# Nanobody mutations against a GyrI-like domain-containing protein

The target is a GyrI-like domain-containing protein from Eubacteriales.

Target sequence: MEGDHHIPNFWRETPQETYDKILSLANAEPKGLLGVCANFSGHEFDYFIAASTTKQDLLDLEKLEVPATTWVIFEQEGTIPDLIGGFWSEWLPSSGYRRANENYPDIEVYPDEDFLKDNSKYELWFPVEKE

Starting nanobody, numbered sequentially along the chain: QVQLVESGGGLVQAGGSLRLSCAASGSIYGYTIMGWYRQAPGKQRELVAAISSNGRTNYADSVKGRFTISRDNAKNTVYLQMNSLKPGDTAVYYCNLKAYYRRGPDDYWGQGTQVTVSS

All structures and binding outcomes here are predictions, with no affinity measurements behind them.

## Lys98 to Glu

Q: The starting nanobody is the first template. What does mutating its CDR3 residue Lys98 to Glu do?

A: The mutation is predicted to be deleterious. Lys98 has no stable contact with the target, yet with Glu the complex cannot be modelled reliably. No lost contact explains this, and the template keeps Lys.

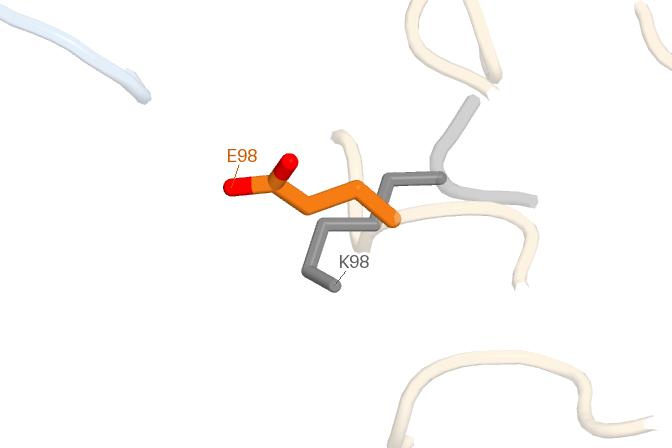
Lys98 to Glu overlaid on the template's pose, with the old side chain gray, the new one orange and no target residue (blue in these close-ups) near enough to draw. In every panel, a dashed line is a polar contact in that particular model; the text follows the consensus of the predictions, so the two can differ.

## Tyr101 to Val

Q: How does the design fare with Tyr101 to Val in CDR3?

A: It is predicted to bind worse. Tyr101 rests against target His43 and makes a backbone hydrogen bond to target Trp88, while the Val design has no dependable pose. Val retains the backbone atoms, so the ring's packing may be what holds this stretch in place. Tyr stays.

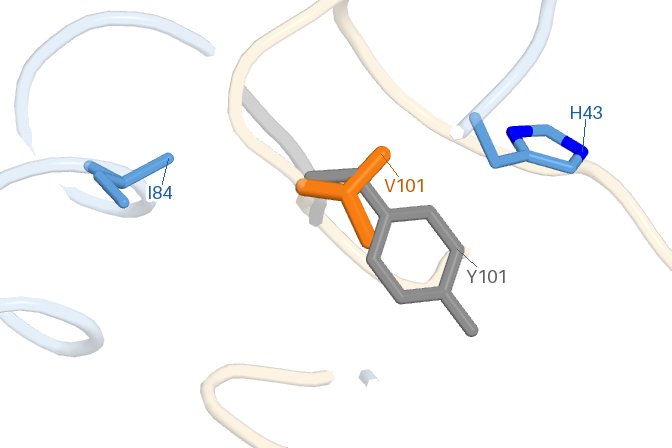
Tyr101 to Val, with target His43 and Ile84.

## Tyr100 to Gln

Q: What follows from mutating Tyr100 to Gln in CDR3?

A: Predicted affinity decreases. Tyr100 lies against Gly85, Trp88 and Ser89 of a target helix, and with Gln the placement of the nanobody becomes uncertain. A flexible polar side chain probably covers this surface less well than a flat ring. The template is unchanged.

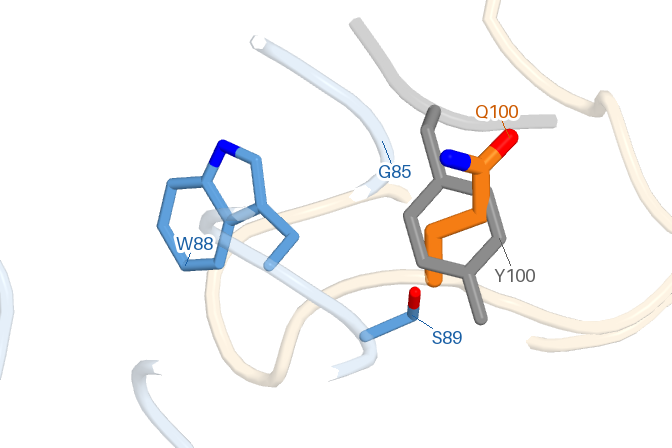
Tyr100 to Gln overlaid on the template's pose, with target Gly85, Trp88 and Ser89.

## Tyr31 to Val

Q: In CDR1, what is the effect of Tyr31 to Val?

A: The modelled interaction gets weaker. Tyr31 sits over target Gly85, and no convincing pose emerges for the Val design. Glycine leaves room on a helix surface that a large ring can fill and Val may be too short to reach. Tyr is retained.

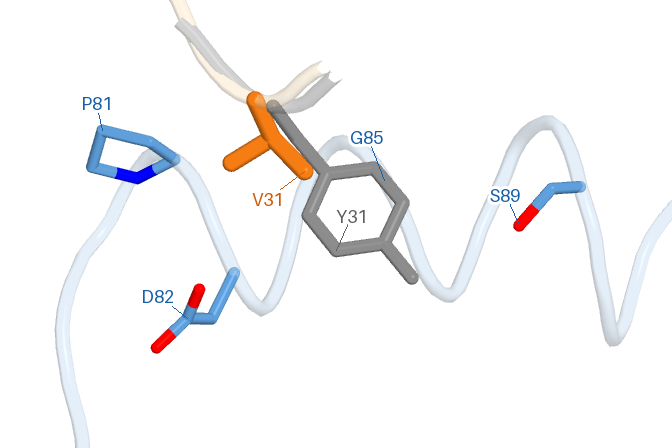
Tyr31 to Val, with target Pro81, Asp82, Gly85 and Ser89.

## Tyr29 to Thr

Q: What happens when CDR1 carries Tyr29 to Thr?

A: This design scores above the template and replaces it. Tyr29 touches target Met1, Glu2 and His5 and hydrogen bonds to Glu2, whereas Thr makes no lasting contact. The contacts alone do not explain the gain, though holding a possibly mobile chain end may cost more than it returns.

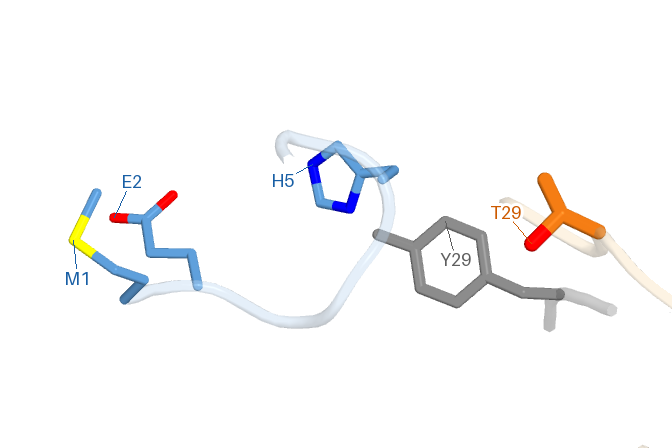
Tyr29 to Thr, with target Met1, Glu2 and His5.

## Arg102 to Ile

Q: How does Arg102 to Ile in CDR3 compare with the template?

A: It is predicted to bind far worse. Arg102 packs against target Cys37, Phe45, Ile84 and Asp106, forms salt bridges with target Asp106 and Glu108, and makes a backbone hydrogen bond to target Trp88. The Ile design cannot be placed with confidence. Ile could suit the nonpolar neighbours but offers the acids nothing, a likely reason for the loss. Arg stays.

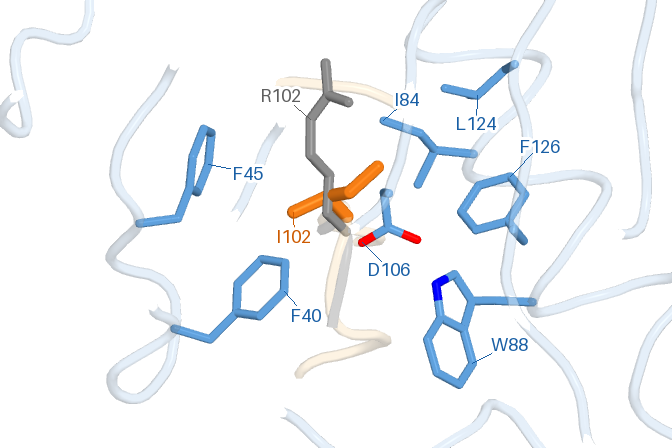
Arg102 to Ile, with target Phe40, Phe45, Ile84, Trp88, Asp106, Leu124 and Phe126.

## Arg103 to Tyr

Q: What does Arg103 to Tyr, next along CDR3, do?

A: Predicted affinity falls. Arg103 lies against target Phe40, Arg99 and Glu102, with its positive charge close to that of Arg99. Tyr keeps these neighbours, removes the like charge, reaches target Asn101 and adds hydrogen bonds to target His43 and Glu102. Binder Arg102 also picks up target Phe40. These apparent gains leave the result unexplained, and the mutation is dropped.

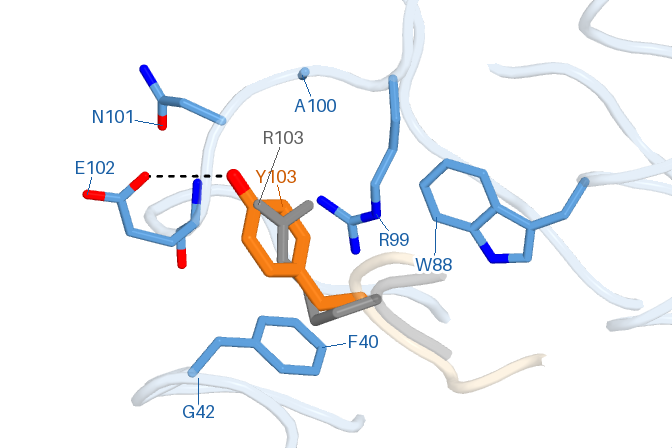
Arg103 to Tyr, with target Phe40, Gly42, Trp88, Arg99, Ala100, Asn101 and Glu102.

## Ala99 to Leu

Q: What comes of mutating Ala99 to Leu in CDR3?

A: The modelled interaction gets stronger. Neither Ala nor Leu contacts the target consistently, but binder Tyr31 now reaches target Pro81, and binder Arg102 reaches target Phe40. The larger side chain may act indirectly by supporting the binding loops. Leu99 joins Thr29 in the template.

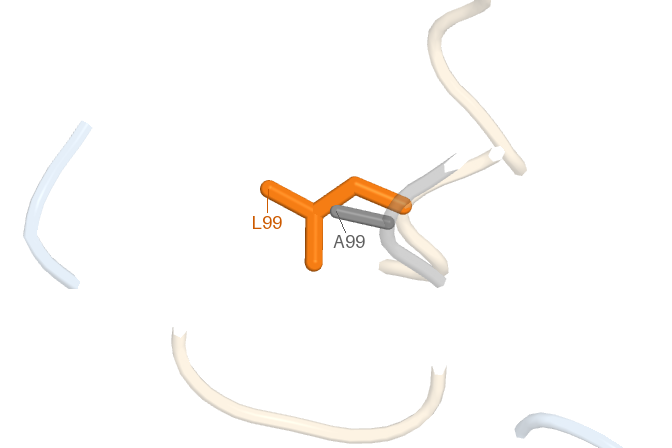
Ala99 to Leu, with no target residue close enough to draw.

## Arg103 to Leu

Q: How does the design fare with Arg103 to Leu?

A: The mutation is predicted to be beneficial. Leu keeps the packing against target Phe40, Arg99 and Glu102 without placing a positive charge beside Arg99. Tyr also removed that charge and fared worse, so the compact aliphatic shape probably matters too. This design becomes the template.

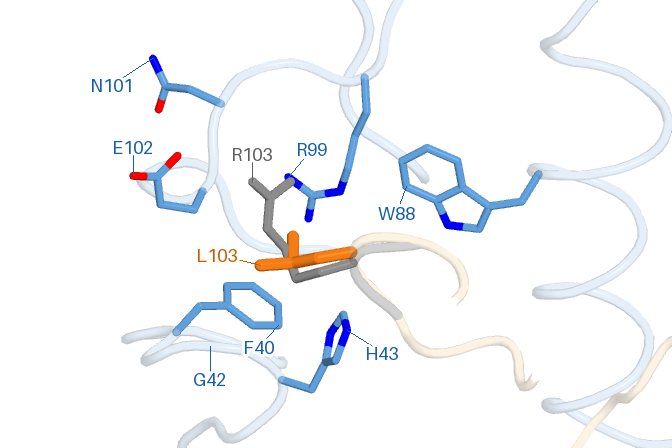
Arg103 to Leu, with target Phe40, Gly42, His43, Trp88, Arg99, Asn101 and Glu102.

## Lys98 to Glu on the current template

Q: What does Lys98 to Glu do alongside Thr29, Leu99 and Leu103?

A: Here it is predicted to be neutral. Neither side chain has a persistent target contact. The same mutation was unfavorable in the starting nanobody, so its effect seems to depend on the surrounding sequence. With no clear gain, the template keeps Lys.

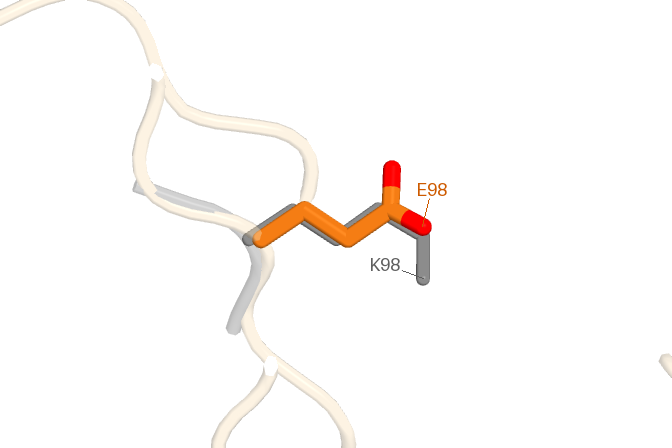
Lys98 to Glu, with no target residue within drawing range.

## Thr29 to Lys

Q: What is the effect of Thr29 to Lys in CDR1?

A: The design scores below the template. Thr makes no regular contact with the target, and Lys only grazes target His5. Both Tyr and Lys reach toward the target's N-terminus and fare worse than Thr, which suggests that a short side chain suits this position. Thr remains.

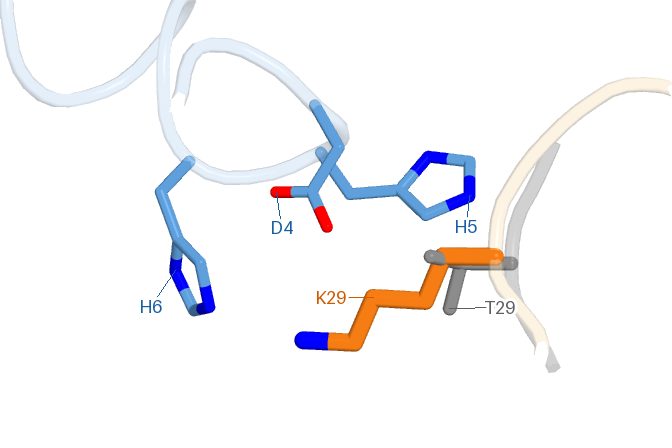
Thr29 to Lys, with target Asp4, His5 and His6.

## Gly30 to Ser

Q: What follows from Gly30 to Ser, also in CDR1?

A: Predicted affinity decreases. Gly30 brushes target Pro81, and Ser has no sustained contact. So faint a contact explains little, but the loop may need the backbone freedom of glycine. The template keeps Gly.

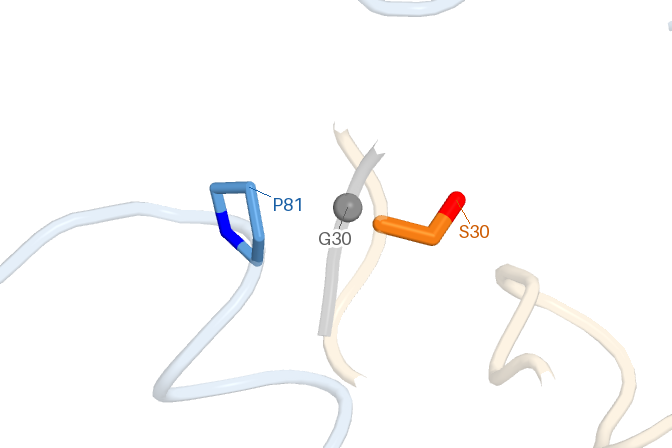
Gly30 to Ser, with target Pro81.

## Arg102 to Lys

Q: How does Arg102 to Lys, which preserves the charge, compare?

A: The modelled interaction gets much weaker. In this template Arg102 forms salt bridges with target Asp4, Asp106 and Glu108. Lys keeps the packing against target Cys37, Phe40, Phe45, Ile84 and Asp106 and the backbone hydrogen bond to Trp88, but its only salt bridge is to Asp106. Together with the Ile result, this suggests that the site needs arginine's broad guanidinium group, which can engage several acids at once. Arg is retained.

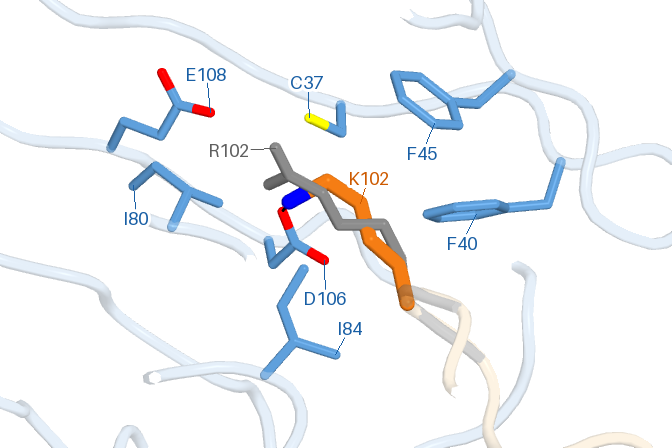
Arg102 to Lys, with target Cys37, Phe40, Phe45, Ile80, Ile84, Asp106 and Glu108.

## Tyr100 to Val

Q: What happens with Tyr100 to Val?

A: This design is predicted to bind far worse. Val touches target Ile84 instead of the Gly85, Trp88 and Ser89 surface that Tyr covers. Elsewhere, binder Tyr31 leaves target Gly85, binder Tyr101 loses its backbone hydrogen bond to target Trp88, and binder Arg102 stops packing against target Asp106.

New hydrogen bonds join binder Tyr31 to target Asp82 and binder Asn54 to target Thr79, and binder Asp106 packs against target His43, but these do not compensate. The Tyr100 ring appears to position much of the interface, and it stays.

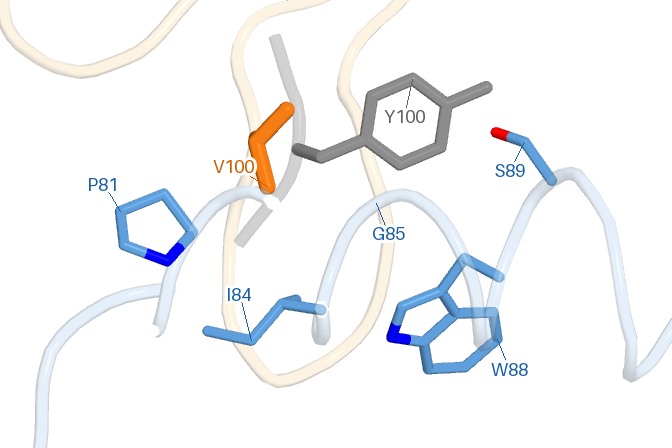
Tyr100 to Val, with target Pro81, Ile84, Gly85, Trp88 and Ser89.

## Tyr100 to Lys

Q: And what does Tyr100 to Lys do?

A: It is predicted to be strongly deleterious. The Tyr contacts with target Gly85, Trp88 and Ser89 give way to a model with no trustworthy pose. Polar Gln, nonpolar Val and charged Lys all fall short, pointing to a need for a broad aromatic face. The template is unchanged.

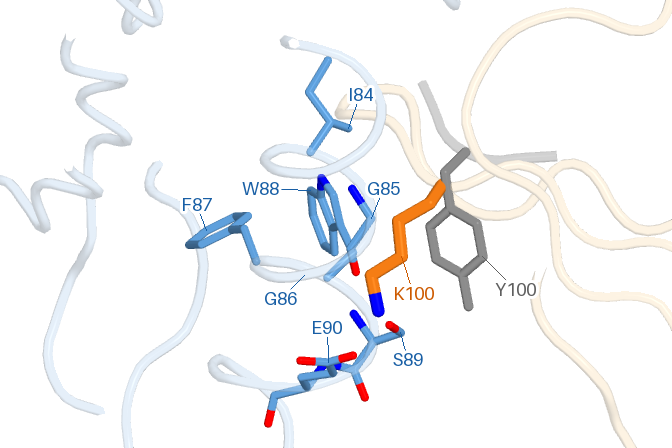
Tyr100 to Lys overlaid on the template's pose, with target Ile84, Gly85, Gly86, Phe87, Trp88, Ser89 and Glu90.

## Leu103 to His

Q: What is the result of Leu103 to His?

A: Predicted affinity decreases sharply. His touches the same target residues as Leu: Phe40, Arg99 and Glu102. However, binder Tyr31 loses target Pro81, binder Tyr101 loses its backbone hydrogen bond to target Trp88, and binder Arg102 loses its salt bridge to target Asp106. Binder Asp106 does gain packing against target His43. A rigid polar ring here may shift the loop away from its better contacts, and Leu is kept.

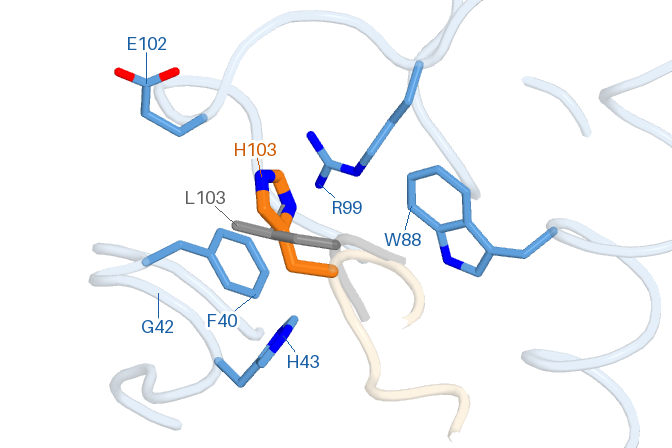
Leu103 to His, with target Phe40, Gly42, His43, Trp88, Arg99 and Glu102.

## The resulting design

The best design combines Tyr29 to Thr, Ala99 to Leu and Arg103 to Leu. It is predicted to bind far better than the starting nanobody, with moderate confidence in the modelled interface.

Final sequence: QVQLVESGGGLVQAGGSLRLSCAASGSITGYTIMGWYRQAPGKQRELVAAISSNGRTNYADSVKGRFTISRDNAKNTVYLQMNSLKPGDTAVYYCNLKLYYRLGPDDYWGQGTQVTVSS

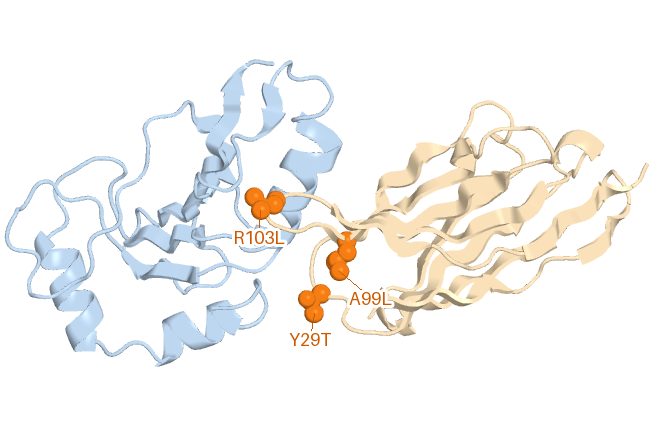
The whole final complex, with the target pale blue, the binder pale orange and the side chains that differ from the start as orange spheres.

## What this target wants from a binder

The predictions favor an interface carried mainly by CDR3. Arginine at binder position 102 suits a site that combines the target's nonpolar Cys37, Phe40, Phe45 and Ile84 with its acidic Asp4, Asp106 and Glu108. Neither Ile nor Lys substitutes for it.

They also favor tyrosines at binder positions 31 and 100, against the target helix around Gly85, and at 101, against target His43. Every non-aromatic replacement tried at these positions lowers predicted affinity. Binder position 103 does best with an uncharged aliphatic side chain, Leu, beside target Phe40 and Arg99, and worse with Arg, Tyr or His.

At the margins of the interface, the models prefer a short Thr at binder position 29, Gly at 30 and Leu at 99, while Glu at 98 brings no benefit. Binder Arg56 forms a salt bridge with target Glu90, binder Pro105 rests on target Trp88, and binder Asp106 hydrogen bonds to target His43, but their importance is untested. Extra contacts alone are a poor guide: the predictions favor designs that preserve the Arg102 salt bridges and the packing of the tyrosines.